Engineer: The target is a DUF4783 domain-containing protein from Bacteroidales: MKVFTKIFTVLSLFVSGVSGYAASDSYDVFVPIAKYLGQGDAEKLSAWFDDNLEITIMSTTNDSSKNQAKQILKAFFSKHTPRSFEISHTASRSNSKYALGFLNAGGEVFEVTIFVSDCGGTYKIQQLKIDRIR

The starting antibody Fv, with heavy (HC) and light (LC) chains each numbered sequentially, is: VH: EVQLVESGGGLVQPGGSLRLSCAASGFTISDYEMHWVRQAPGKGLEWVASISSDGSDTSYADSVKGRFTISADTSKNTAYLQMNSLRAEDTAVYYCARDTFIKGKRTPDSAFDYWGQGTLVTVSS VL: DIQMTQSPSSLSASVGDRVTITCRASQSIFYFLAWYQQKPGKAPKLLIYSASNLQSGVPSRFSGSRSGTDFTLTISSLQPEDFATYYCQQGLDYPFTFGQGTKVEIK

The two are predicted to dock like this:
Amino acid sequence: MKVFTKIFTVLSLFVSGVSGYAASDSYDVFVPIAKYLGQGDAEKLSAWFDDNLEITIMSTTNDSSKNQAKQILKAFFSKHTPRSFEISHTASRSNSKYALGFLNAGGEVFEVTIFVSDCGGTYKIQQLKIDRIR
Amino acid sequence: EVQLVESGGGLVQPGGSLRLSCAASGFTISDYEMHWVRQAPGKGLEWVASISSDGSDTSYADSVKGRFTISADTSKNTAYLQMNSLRAEDTAVYYCARDTFIKGKRTPDSAFDYWGQGTLVTVSS
Amino acid sequence: DIQMTQSPSSLSASVGDRVTITCRASQSIFYFLAWYQQKPGKAPKLLIYSASNLQSGVPSRFSGSRSGTDFTLTISSLQPEDFATYYCQQGLDYPFTFGQGTKVEIK
Repeated sequence: MKVFTKIFTVLSLFVSGVSGYAASDSYDVFVPIAKYLGQGDAEKLSAWFDDNLEITIMSTTNDSSKNQAKQILKAFFSKHTPRSFEISHTASRSNSKYALGFLNAGGEVFEVTIFVSDCGGTYKIQQLKIDRIR
Repeated sequence: EVQLVESGGGLVQPGGSLRLSCAASGFTISDYEMHWVRQAPGKGLEWVASISSDGSDTSYADSVKGRFTISADTSKNTAYLQMNSLRAEDTAVYYCARDTFIKGKRTPDSAFDYWGQGTLVTVSS
Repeated sequence: DIQMTQSPSSLSASVGDRVTITCRASQSIFYFLAWYQQKPGKAPKLLIYSASNLQSGVPSRFSGSRSGTDFTLTISSLQPEDFATYYCQQGLDYPFTFGQGTKVEIK
């Protein structure tokens, strides 16, 4: 499937270093998103937000502007300082992709769902959901 | 009222072919991912194939890859399953089903909210 | 492939009983789990999506819950129309897979 091909391509880059011979040289949109989630960098992460998106933090859902979602996420990161983020699964459906991952923040583990859609040739986050496992 | 009506099932010999149709009404199939799910007599449910809402992506169970083809005709609001090189183990009731994932909507998990009544395919010598 | 292990394979219960059915995923599927009811000769009917959300038109005696990779369908007070076979389904990725089914029979 498209997701497995992209995951394989990322693994090939790590094994082979930078190479022009990767079977798919496609940019994996979740690489920078996962980086900024793990760093707790709401400012840089917000560059991947669509103009409006759905953000859910521990059962509280907001239909938010990019700037509102950035502020909601800054507040979450101030209470739960991220230490790492690991993607556990990615998948593609039509013009959309989603990733599931685990965020370690503030001594707790959170489940994160990220939903992106192709908006004029660039993937943008349409939904970000962060829930406590426990 | 959302409805899905399967047709085209019947008795066929091994190695034969059938084409199943799934006529949709009450919604536009180009807005939804569509699926075929089968159930052998007395057995559980097995997902067979999917087609994305815009028709650009298809997926198949390993047991049918290379033999079955899912397609859609938006002008007829109908999905199809072309089944070639049929085997005895393909004997089942075939359901078409609508995914809850809607084009442009935020619902990443797949669940099948409407099903047809099914059409029986029997592959026997 | 993600395997769904459903238990029990069958159970007998009386009208009014609380019934629980469990389903375990072979890997993390987060909340990407659906429950279906199927009566003999009929198509499956969606009961629960996203692990715990009740589908429109489904009676409130049905509920779903999750603990890690373990999922539970509960019928709080079994009714005569609830005697059926129940299936779980992971909705995370292809191939979409179902549990083996649980037949609920009248005692």

Analyst: Every structure and every effect on binding here is a computational prediction, not a measurement.

Engineer: LC F30, in CDR-L1, rests against target L100, G101, F102 and E111. Before I order LC F30W, is it predicted to hurt binding?

Analyst: Yes, predicted binding suffers. Tryptophan reaches the same residues, but the pose shifts and LC L92 loses target L100. The larger ring may crowd this patch.

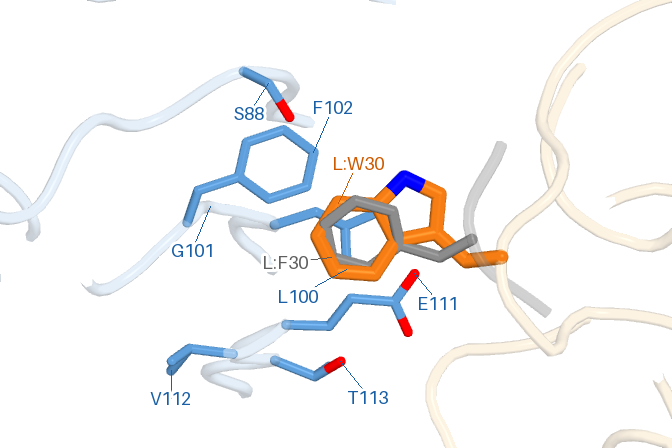
LC F30W beside target L100, F102 and E111, with the old side chain gray, the new one orange and target residues blue. Dashes in these pictures mark polar contacts in a single prediction; the text counts only contacts that most of the models share.

Engineer: HC R106, in CDR-H3, grazes target F115 and Q127. How does predicted affinity change with HC R106V plus LC F30Y?

Analyst: It falls. Valine settles against target F115 and Q127, while tyrosine trades target G101 and F102 for T113 and a hydrogen bond to D131. Either mutation could be responsible.

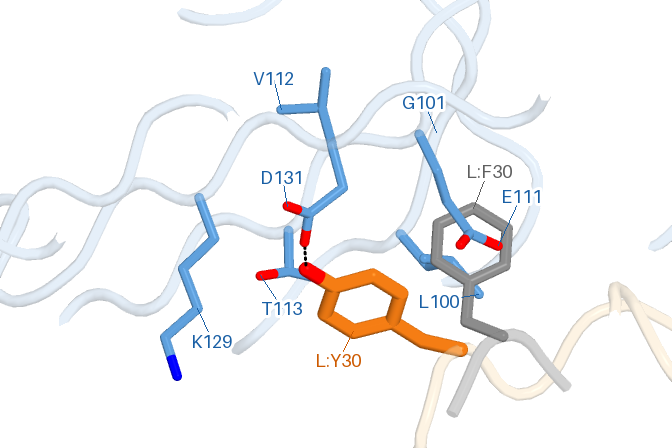
LC F30Y with target L100, E111, T113 and D131.

Engineer: I only have budget for improvements. LC Y31 lies against target K129. Does LC Y31L qualify?

Analyst: It doesn't; predicted binding drops sharply. No reliable pose emerges, so contacts cannot explain why.

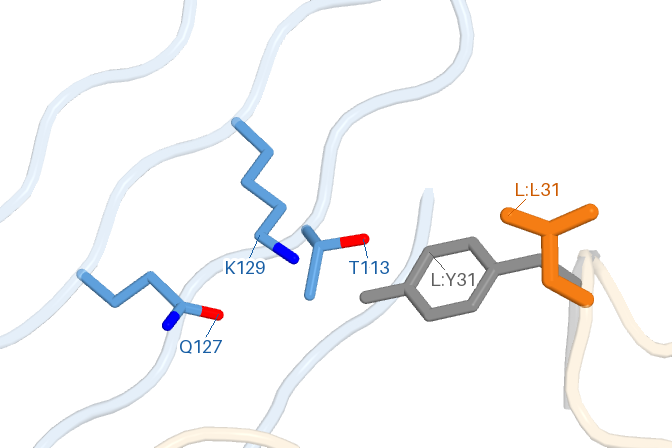
LC Y31L with target T113, Q127 and K129.

Engineer: HC T107, in CDR-H3, has no consistent target contact. Is HC T107F expected to hurt binding?

Analyst: No, it is predicted to help greatly, and this variant becomes the reference. Phenylalanine lies across target Y98, T113, F115 and Q127, and its backbone hydrogen-bonds to Q127. Covering this partly aromatic strand surface probably outweighs the lost backbone bond from HC P108 to target R93.

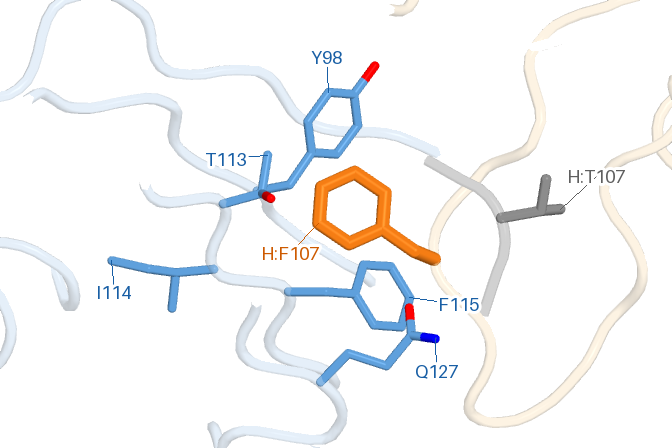
HC T107F with target Y98, T113, F115 and Q127.

Engineer: LC Y94 only brushes target S92 and R93. What happens to predicted affinity with LC Y94R plus HC F107G, which removes that new ring?

Analyst: It falls steeply, and the pose moves. Glycine gives up the ring's packing, while arginine puts a positive charge beside target R93. Both lost packing and repulsion plausibly contribute.

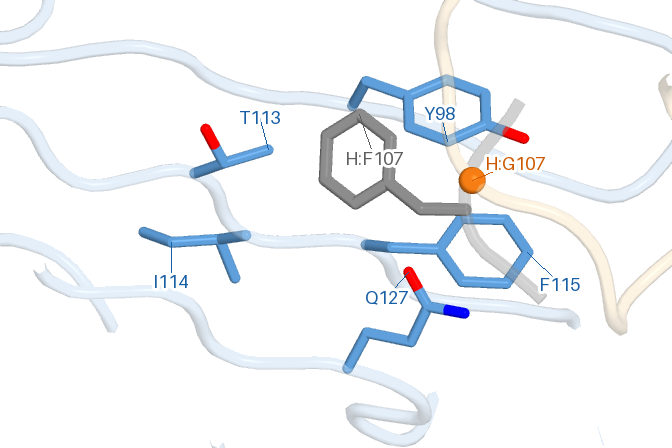
HC F107G with target Y98, T113, F115 and Q127.

Engineer: HC S110 hydrogen-bonds to target R93, and LC F30 now touches target T113 as well as its original patch. Does HC S110N with LC F30L earn a place in my budget?

Analyst: No, predicted binding goes far down. Asparagine keeps the hydrogen bond, but leucine holds only target L100 and E111. Reduced coverage may be the cause, though the mutations aren't separated.

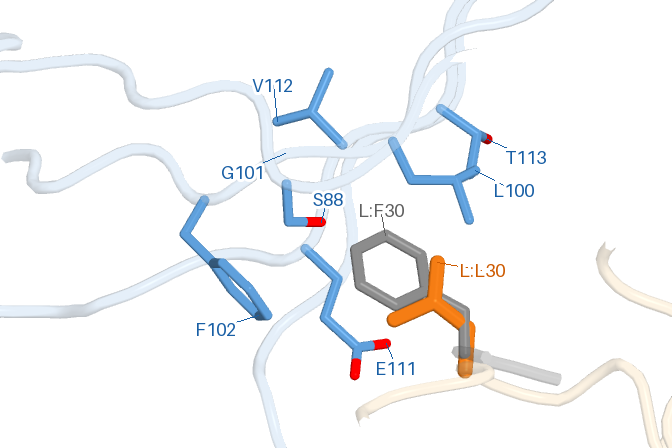
LC F30L with target L100, G101, F102 and E111.

Engineer: LC D93, in CDR-L3, hydrogen-bonds to target H89 and sits against H89 and A91. Would LC D93M hurt?

Analyst: Yes, predicted binding suffers badly. Methionine still touches target H89 but loses the hydrogen bond and the A91 contact. This site seems to prefer a short polar partner for the histidine.

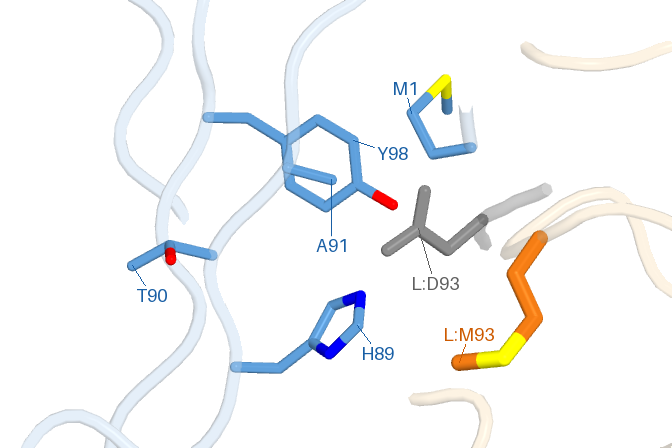
LC D93M with target H89, T90 and A91.

Engineer: LC Y31 still leans on target K129. How does predicted affinity respond to LC Y31L now that HC F107 is present?

Analyst: It holds about steady, and the reference stays. Leucine only skims target K129 and R134, while HC D57 gains a hydrogen bond to the target S94 backbone. Perhaps HC F107 anchors the complex enough to make the tyrosine dispensable.

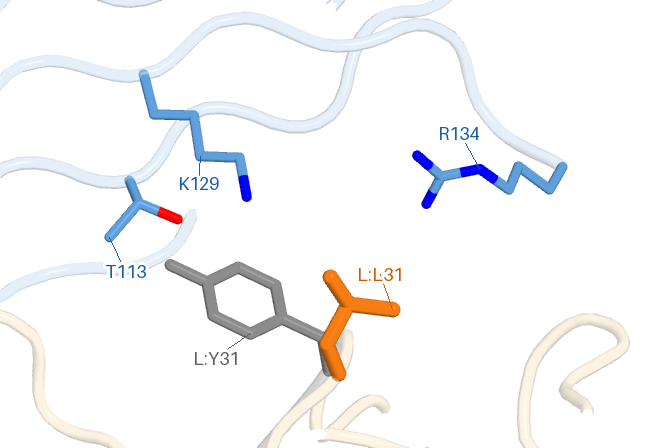
LC Y31L with target T113, K129 and R134.

Engineer: HC G104 grazes target F115 and S117, near the patch HC F107 covers. Does HC G104R with HC F107Y qualify as an improvement?

Analyst: It doesn't; modelled binding goes down. Arginine scarcely reaches target F115, and tyrosine keeps only a faint contact with target Q127. Its hydroxyl may fit poorly there, although the arginine could also reshape the loop.

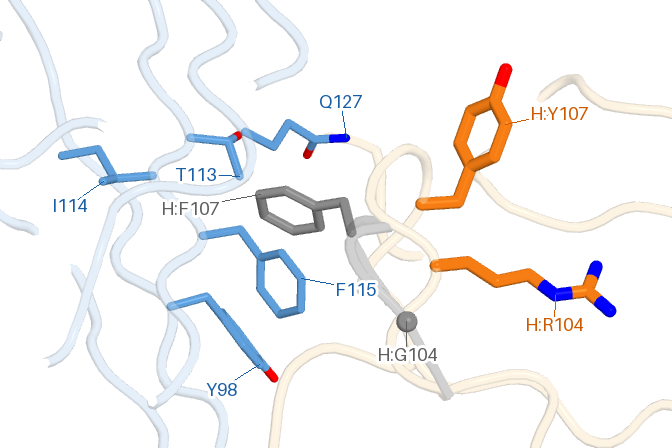
HC F107Y and HC G104R with target Y98, F115 and Q127.

Engineer: Take that same lightly touching glycine, and the ring on target L100 and F102. Does HC G104D with LC F30Y hurt?

Analyst: Yes, predicted binding weakens. The pose shifts, aspartate finds no lasting partner, and tyrosine again exchanges target G101 and F102 for a bond to D131. That exchange may be unfavorable, but this pair can't establish it.

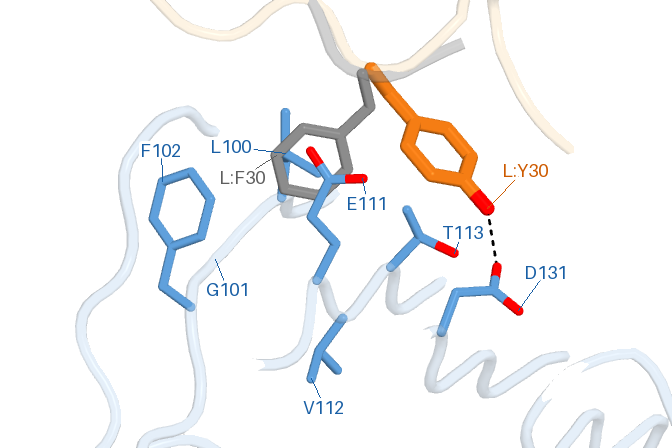
LC F30Y with target L100, G101, F102 and D131.

Engineer: In the reference, HC R106 forms a salt bridge with target E54, and LC F32 contacts target L100 and T113. Describe the change in predicted affinity from HC R106L plus LC F32V.

Analyst: It falls a long way. Leucine cannot keep the salt bridge, valine has no stable contact, and HC F107 loses target T113. Any of these losses could matter.

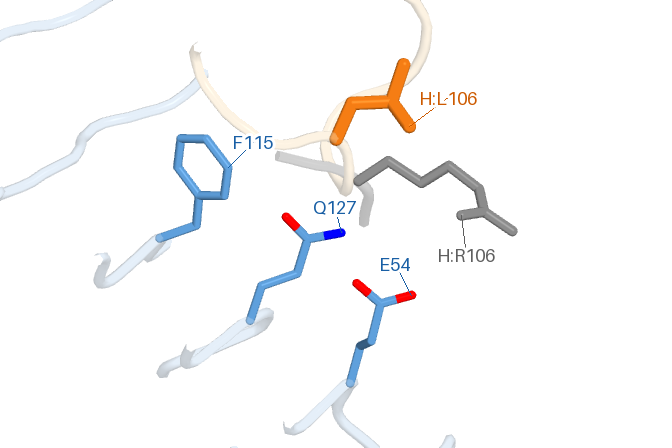
HC R106L with target E54, F115 and Q127.

Engineer: LC F30 spans target L100, G101, F102, E111 and T113. Is LC F30I alone worth funding?

Analyst: No, computed binding drops sharply. Isoleucine misses target G101 and F102, and LC F32 loses target L100. A branched aliphatic side chain apparently cannot replace the flat ring.

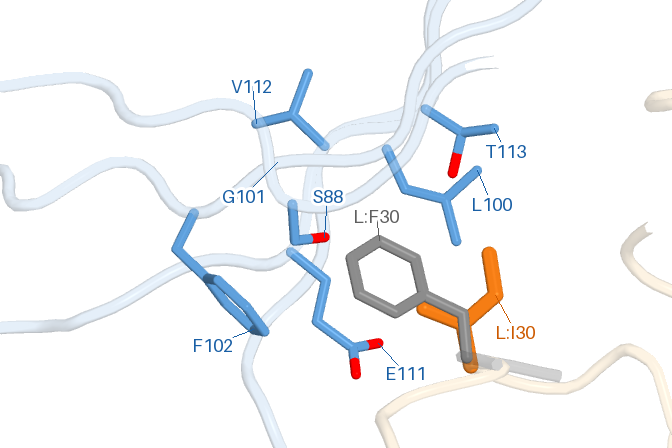
LC F30I with target L100, G101, F102 and T113.

Engineer: On that same patch, does LC F30Y hurt by itself?

Analyst: Yes, predicted binding suffers. Tyrosine bonds to target D131 but leaves G101 and F102, while LC Y31 loses target K129 and LC F32 loses target L100. The hydroxyl probably draws the ring away from its seat, costing more than the bond returns.

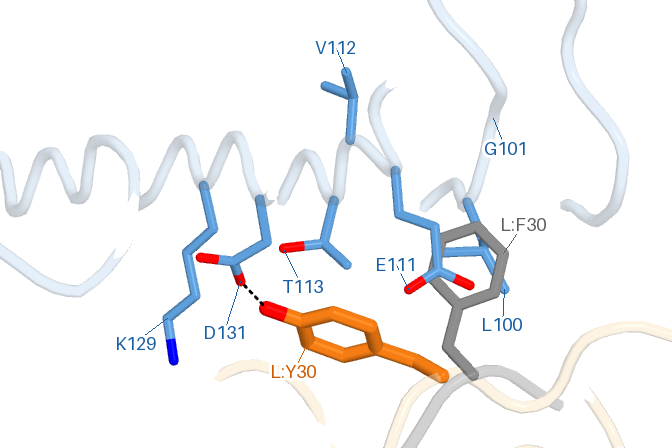
LC F30Y with target G101, F102, E111 and D131.

Engineer: LC F32 rests on target L100 and T113. What does LC F32M do to predicted affinity?

Analyst: It rises, and this variant becomes the reference. Methionine touches those two residues only lightly, so the contacts don't explain the gain.

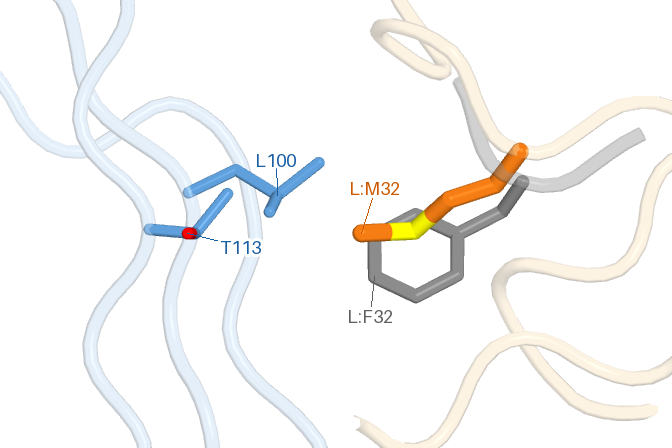
LC F32M with target L100 and T113.

Engineer: HC K105 has no persistent target contact, and LC Y31 now just brushes target K129. Does HC K105R with LC Y31D qualify for my budget?

Analyst: It qualifies; predicted binding goes up, and both mutations join the reference. Aspartate forms a salt bridge with target R134, while the new arginine still lacks a steady partner. Meanwhile, LC R66 comes near the like-charged target R134, and HC F107 loses target Y98, I114 and F115. The salt bridge is a plausible benefit, but neither mutation is tested alone.

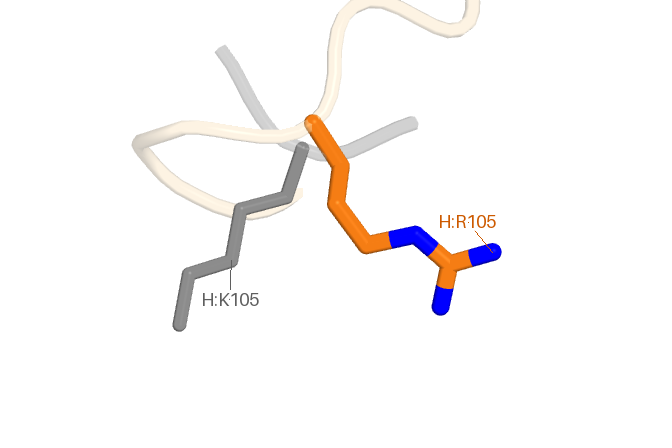
HC K105R, with no target residue close enough to be drawn.

Engineer: Which design is best overall?

Analyst: The one carrying HC K105R, HC T107F, LC Y31D and LC F32M. It has a confidently modelled interface and is predicted to bind far better than the start: VH: EVQLVESGGGLVQPGGSLRLSCAASGFTISDYEMHWVRQAPGKGLEWVASISSDGSDTSYADSVKGRFTISADTSKNTAYLQMNSLRAEDTAVYYCARDTFIKGRRFPDSAFDYWGQGTLVTVSS VL: DIQMTQSPSSLSASVGDRVTITCRASQSIFDMLAWYQQKPGKAPKLLIYSASNLQSGVPSRFSGSRSGTDFTLTISSLQPEDFATYYCQQGLDYPFTFGQGTKVEIK

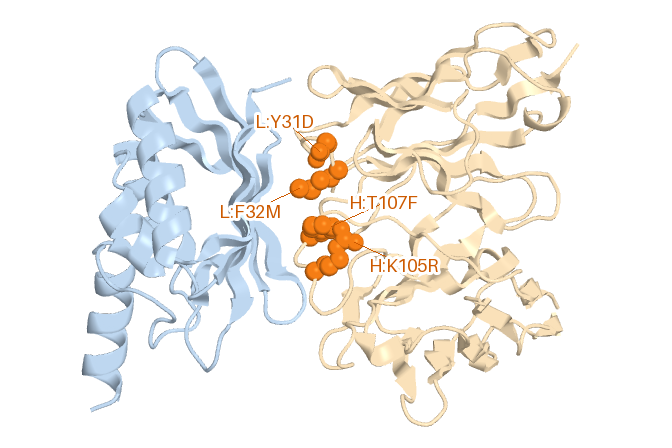
The final complex, with the target pale blue, the binder pale orange and side chains that differ from the start as orange spheres.

Engineer: What does this target want from a binder?

Analyst: The predictions favor phenylalanine at two places on its strands. LC F30 covers target L100, F102 and E111, and beats tryptophan, tyrosine and isoleucine. HC F107 brings the one large gain, although it ends up packing only against target Q127.

They also favor acidic partners: HC E33 and HC D99 for target R93, LC D93 for target H89, and probably LC D31 for target R134. The two HC acids are never varied, so their role is inferred from contacts. The same goes for LC L92, on target H89, Y98 and L100, and LC R66, paired with target E111. At LC 32, methionine is preferred to phenylalanine.

The predictions argue against giving up ring packing for a hydrogen bond, or making LC D93 hydrophobic. Less certainly, since the evidence comes from paired mutations, they discourage adding positive charge beside target R93 or replacing HC R106 with an aliphatic residue.